# Side-chain replacements in a minibinder against a Sulfolobaceae RNA-binding protein

The target was an RNA-binding protein from the Sulfolobaceae, or possibly one domain of it. The modelled site was a mostly helical surface combining hydrophobic and charged side chains.

Target sequence: MKLSNLSIIIFCHETENKDKILVALGDFFGSILKSSELIETKAEGHYGNSIEIIEYKLSGKNATEVANKIFNSFDYADLILLLSTLDERMEGSKLHLRIDKQRFIAEKKISLKDGDDIIKIIMSFKGKVTEQLKEELKQIANRNLHT

Starting minibinder, 94 residues: MLFVEKGNALLAQFESNHRSKNYTAGAAEHRAVLAELRREAEGNELRQQAVKIKTGLHLFVLAKKVKFDWENLGELVASWNAELRRREAEAARQ

Computed backbone of the complex, before any changes:
């Protein structure tokens, strides 16, 4: 399957160590992340607190490559959960993933998490892909089961 | 009751709760069964993954999510259960 683009979005609170987040991203994704468009936005709250929104945007072939790395990184349980809940995570041709931020920072592991303190990944696919994506994820899950 | 049978019974209850929109029915009992399954999964990675699946599905139903493919889940779980039975049978032959 081919993507038009992929966004990795991290909310970094004022009290968090931004460098740990960036190191984990670099360790996991490697040099392909250098081809991304990096967008950093600071938002200030009503009481002067700040949140930095860090967005990595990839397009075309690089987006497709990063998406494949992400899908191949899920353990079997997460693939089953993703497959069973895929329609809830799809918005048109976009897949919205929520990844455990703290586990990613500590362990460099992609894992699904509902709720707060997550990394958002938004994948924009070329065309209507839900059934093709289900089939591809089933193939990844089957490989994980048999190894 | 066997590990697989307890897990299947739990999934059937999650599906029933979801389809009937009675999302929280029996949630305390479901948590207790999940705790039992977790103990029976100690030292067994495949069983630990199965417990993670059931835990995630329980939370999904409690969150009242509506777009769920129960037929697809059934197919995936059947494949999982067949592999788990195969590995446990192979271990018992040694």
């Amino acid at each position: 399957m081919k993507l038009s683009n992929l966004s990795i979005i991290i909310f970094c609170h004022e009290t968090e160590n931004k460098d740990k987040i960036l190191v984990a991203l670099g360790d996991f994704f490697g040099s392909i992340l250098k081809s991304s468009e990096l967008i950093e936005t600071k938002a200030e709250g009503h009481y002067g607190n700040s949140i930095e929104i860090i967005e990595y945007k990839l397009s075309g072939k690089n987006a497709t490559e990063v998406a494949n790395k992400i899908f191949n990184s899920f353990d079997y349980a997460d693939l089953i959960l993703l497959l069973s809940t895929l329609d809830e995570r799809m918005e048109g041709s976009k897949l919205h993933l929520r990844i455990d931020k703290q586990r990613f920072i500590a362990e460099k592991k992609i894992s699904l998490k509902d709720g707060d303190d997550i990394i958002k990944i938004i994948m924009s696919f070329k065309g209507k892909v839900t059934e093709q994506l289900k089939e591809e994820l089933k193939q990844i899950a089957n490989r994980n089961l048999h190894t | 009751m066997l590990f697989v049978e307890k897990g299947n019974a739990l999934l059937a209850q999650f599906e029933s709760n979801h389809r009937s929109k009675n999302y929280t029915a029996g949630a305390a009992e479901h948590r207790a069964v999940l705790a039992e399954l977790r103990r029976e999964a100690e030292g067994n990675e495949l069983r630990q993954q199965a417990v993670k699946i059931k835990t995630g599905l329980h939370l999904f139903v409690l969150a009242k999510k509506v777009k769920f493919d129960w037929e697809n889940l059934g197919e995936l779980v059947a494949s999982w259960n067949a592999e788990l039975r195969r590995r446990e049978a192979e271990a018992a032959r040694q």

In the starting model, binder helices 3 and 4 covered target Y76, A77, I80, L81 and L83, while the loop between them ran past target S84, T85, D87 and E88. Each candidate was built on, and compared with, the current lead, meaning the best design up to that point. All structures and outcomes came from computational prediction, and none was measured experimentally.

## Candidate 1: F to E at position 68

Replacing F with E at position 68 was predicted to be harmful. In the binder loop, F68 had rested against target S84 and T85, whereas the variant could not be placed reliably. A carboxylate may have been poorly tolerated so near target D87 and E88.

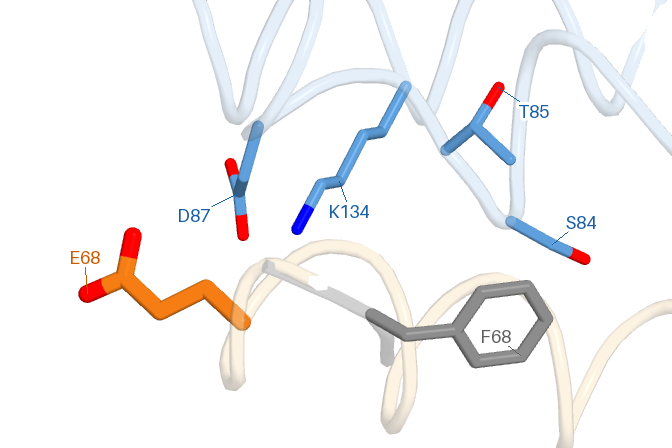
F to E at position 68, overlaid on the earlier pose, with the old side chain gray, the new one orange and target S84, T85, D87 and K134 blue. Throughout, dashed lines are the polar contacts of just the one model drawn; the discussion ignores those that don't recur across predictions.

## Candidate 2: F to I at position 68

With F to I at position 68, predicted affinity rose sharply, and this candidate became the current lead. I68 only grazed target S84, but binder D69 now packed against that serine, and binder L76 gained a backbone hydrogen bond to target Y76. The smaller hydrophobic side chain may have let its neighbors settle more closely onto the target.

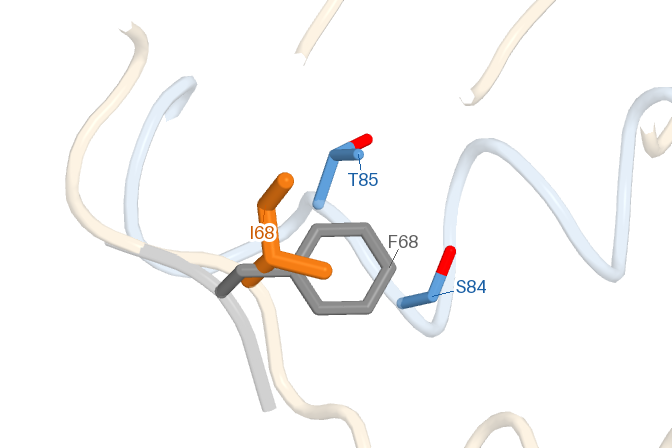
F to I at position 68, beside target S84 and T85.

## Candidate 3: F to A at position 60 and L to F at position 73

The combination of F to A at position 60 and L to F at position 73 scored far below the current lead. F60 in binder helix 3 had lain against target T85 and E88, and L73 in helix 4 against target S84. No dependable complex was predicted. Lost aromatic surface, added bulk or both could have been responsible.

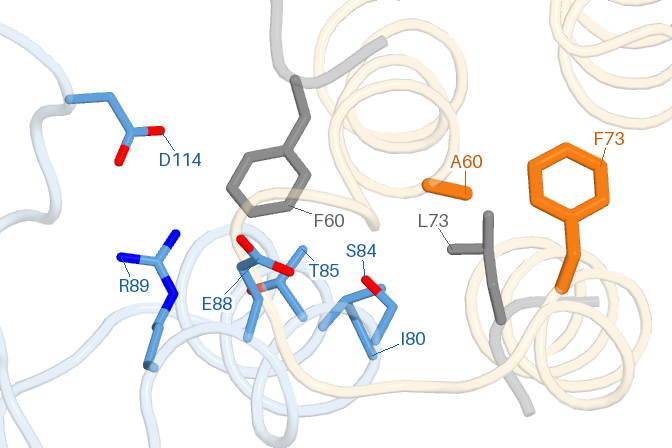
F to A at position 60 and L to F at position 73, overlaid on the earlier pose near target I80, S84, T85 and E88.

## Candidate 4: L to H at position 73 and L to F at position 76

A large predicted loss followed L to H at position 73 together with L to F at position 76. In binder helix 4, L73 had contacted target S84, and L76 had packed against target I80 and L83. The variant's placement was uncertain, and the effect of a more polar residue could not be separated from that of a bulkier one.

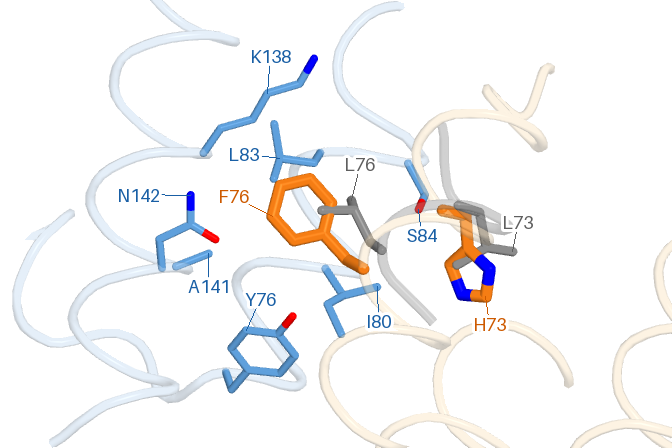
L to H at position 73 and L to F at position 76, with target Y76, I80, L83 and S84.

## Candidate 5: L to F at position 73

On its own, L to F at position 73 was computed to be unfavorable. The ring kept the contact with target S84 and also reached I80, but binder Q49 no longer packed against target A77. The extra bulk may have shifted the binder. The loss was smaller than in candidate 3, suggesting that removing binder F60 had added to the damage there.

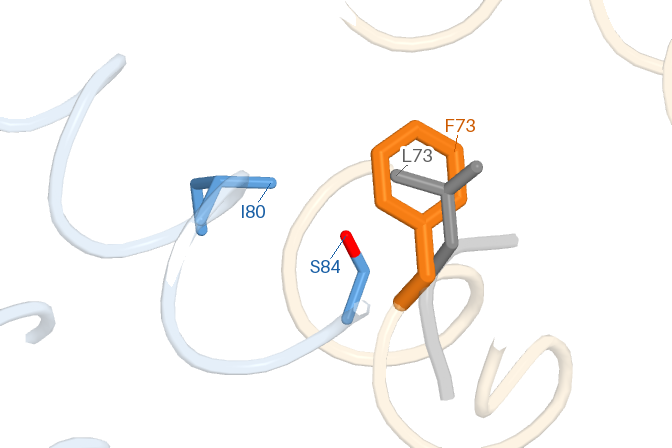
L to F at position 73, beside target I80 and S84.

## Candidate 6: I to F at position 53 and L to V at position 76

Predicted affinity fell steeply when I to F at position 53 accompanied L to V at position 76. Binder I53 had met target A77 and I80 from helix 3, while binder L76 met I80 and L83 from helix 4. The model found no convincing arrangement for the variant. Enlarging one side chain and shortening the other plausibly spoiled the fit around target I80, although neither replacement was isolated.

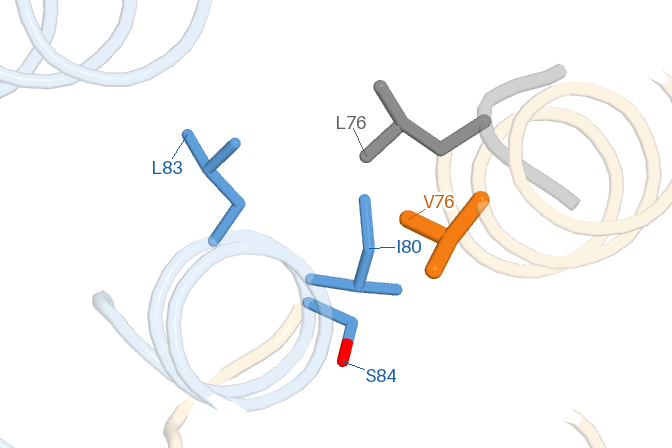
L to V at position 76, overlaid on the earlier pose near target I80, L83 and S84.

## Candidate 7: K to I at position 52 and L to F at position 73

Pairing K to I at position 52 with L to F at position 73 was predicted to be very harmful. K52 in binder helix 3 had formed salt bridges with target D75 and D78, which isoleucine cannot make, and the variant had no reliable pose. Because the position 73 replacement alone cost less, the lysine appeared valuable despite lying near the positive charge of target R103.

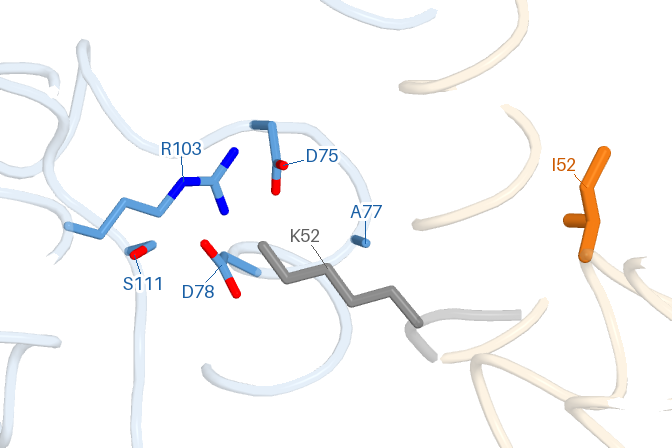
K to I at position 52, overlaid on the earlier pose near target D75, A77, D78 and R103.

## Candidate 8: V to H at position 66

The replacement of V with H at position 66 was computed to be strongly unfavorable. V66 in the binder loop had only brushed target E88, yet the variant could not be positioned with confidence. That marginal contact did not explain so large a loss.

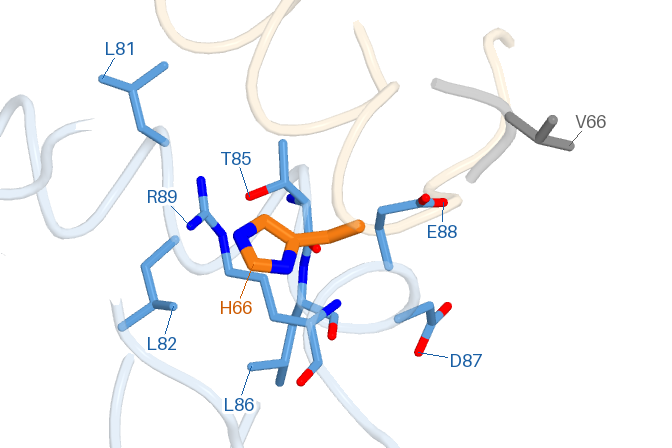
V to H at position 66, overlaid on the earlier pose near target T85, D87, E88 and R89.

## Candidate 9: K to G at position 65

Changing K to G at position 65 gave a predicted gain and was carried forward alongside I68. Binder K65 had packed against target E88, which the glycine scarcely reached. The contacts offered no clear reason for the gain, though glycine may have allowed the loop a more relaxed conformation.

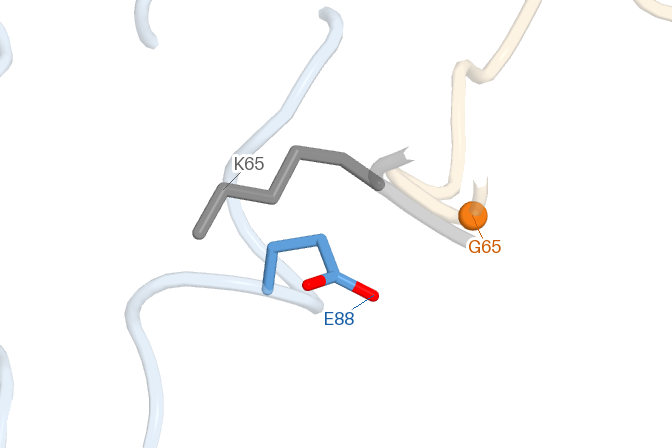
K to G at position 65, beside target E88.

## Candidate 10: K to W at position 52 and I to T at position 68

With K to W at position 52 and I to T at position 68, the design scored far below the current lead. No trustworthy pose emerged. Tryptophan could not reproduce the salt bridges to target D75 and D78, and threonine put a polar group where isoleucine had skimmed target S84 and T85. Either change could have contributed.

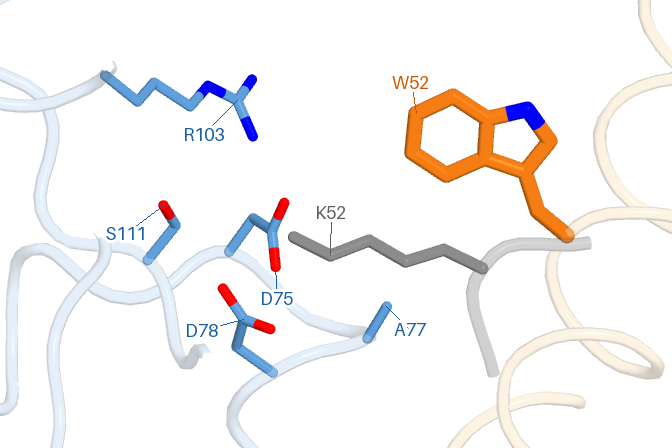
K to W at position 52, overlaid on the earlier pose near target D75, A77, D78 and R103.

## Candidate 11: I to L at position 68

Predicted affinity fell with I to L at position 68. Both isomers made only light contact with target S84 and T85. Binder F60 gained packing against target D114 and binder E75 a salt bridge to target K138, but binder L73 lost its contact with target S84. Shape therefore seemed to matter beyond hydrophobicity, perhaps because the β-branch of isoleucine helped set the loop geometry.

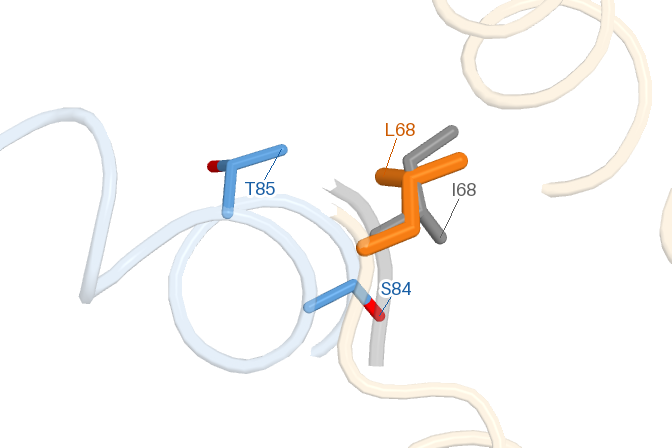
I to L at position 68, beside target S84 and T85.

## Candidate 12: V to R at position 66 and W to M at position 80

Together, V to R at position 66 and W to M at position 80 produced a large predicted gain, and both entered the current lead. Where valine had hardly reached target T85 and E88, R66 packed against E88 and formed salt bridges with E88 and D114, despite the nearby target R89. In binder helix 4, M80 retained the tryptophan's contact with target Y76 but not with L145. Binder L46 now met target L145, and binder Q49 met target Y76, while binder D69 came close to the like-charged target D87.

A long cationic side chain reaching two carboxylates offered a plausible explanation, but the gain could be assigned only to the pair.

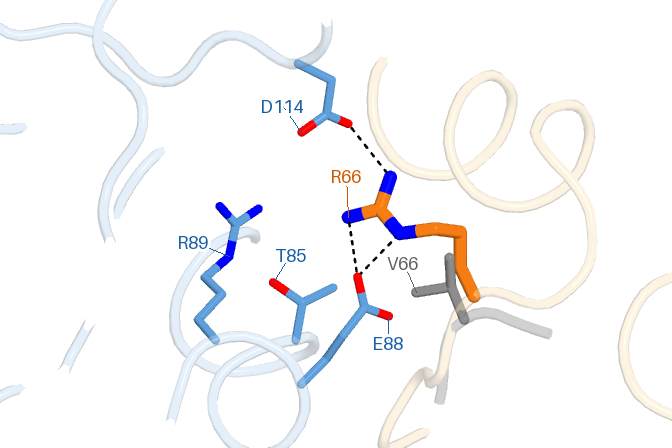
V to R at position 66, with target T85, E88, R89 and D114.

## Candidate 13: L to F at position 76

Made singly, L to F at position 76 was predicted to be harmful. The ring kept the leucine's packing against target I80 and L83, reached K138 and came with a backbone hydrogen bond to Y76. Contacts also shifted around target D87 and E88, while binder Q49 lost packing against target Y76 and binder F60 against target L81. The larger residue may have gained local contact at the expense of the fit along helix 3.

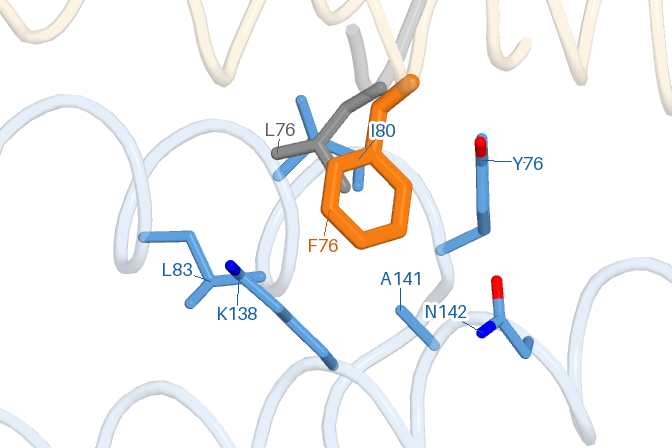
L to F at position 76, with target Y76, I80, L83 and K138.

## Candidate 14: Q to V at position 49 and L to V at position 57

The candidate carrying Q to V at position 49 and L to V at position 57 scored below the current lead. In binder helix 3, Q49 had hydrogen-bonded to target D75 and to the backbone of Y76 and A77. V49 still touched the latter two, but its side chain could form no such bonds. V57 fell almost out of reach of target L81, which binder F60 also lost, and binder N72 lost its hydrogen bond to target K138. Polar and hydrophobic losses may both have mattered.

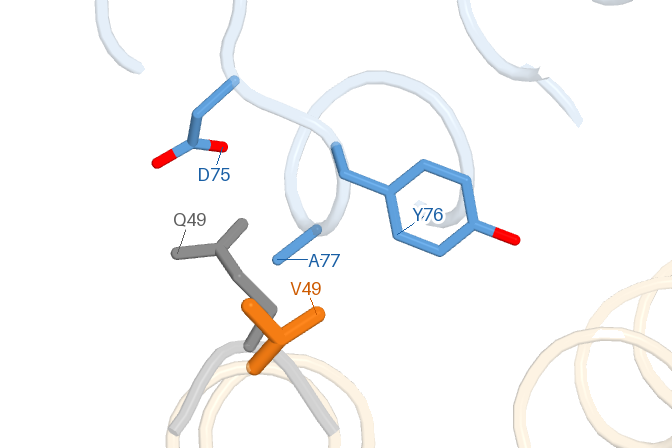
Q to V at position 49, beside target D75, Y76 and A77.

## Candidate 15: K to G at position 52 and E to I at position 83

Combining K to G at position 52 with E to I at position 83 was computed to be highly unfavorable. G52 gave up the salt bridges to target D75 and D78 and only grazed A77. In binder helix 4, I83 kept the contact with target L145 and added H146, while binder R66 lost its salt bridge to target E88. Removal of the lysine was the likelier cause, although it was never tested alone.

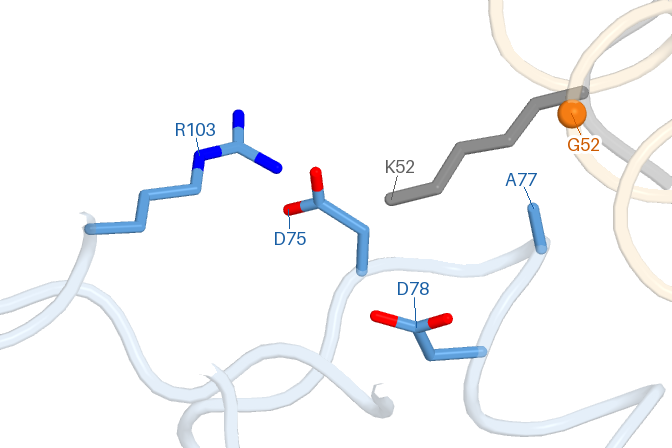
K to G at position 52, with target D75, A77, D78 and R103.

## Final design and preferences of the site

Candidate 12 was the best design overall and scored far above the start. It carried K to G at position 65, V to R at position 66, F to I at position 68 and W to M at position 80, and its interface was predicted with confidence.

Final sequence: MLFVEKGNALLAQFESNHRSKNYTAGAAEHRAVLAELRREAEGNELRQQAVKIKTGLHLFVLAKGRKIDWENLGELVASMNAELRRREAEAARQ

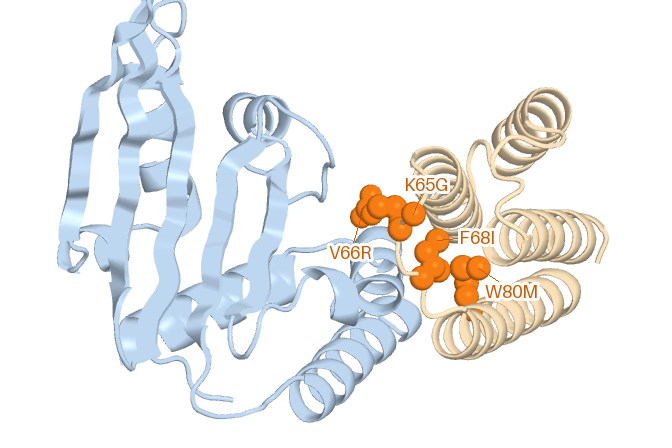
The final complex, with the target pale blue, the binder pale orange and side chains that differ from the start shown as orange spheres.

At the center of the site, the predictions favored medium-sized aliphatic residues: binder I53, L57, L73 and L76 against the target helix spanning Y76 to S84. Binder F60 and M80 extended this packing. At one edge, the favored design had an amide at position 49 to bond with target D75 and the adjacent backbone, and a lysine at position 52 to pair with target D75 and D78. In the binder loop, the predictions preferred glycine at 65, isoleucine at 68 and, tested only alongside M80, an arginine at 66 reaching target E88 and D114.

They disfavored phenylalanine at binder position 73 or 76, histidine at 66, and glutamate or leucine at 68. Paired replacements also argued against removing the charge at position 52 or shortening the side chains at 49, 57, 60 and 76. Added local contact was a poor guide to predicted affinity when packing was lost elsewhere.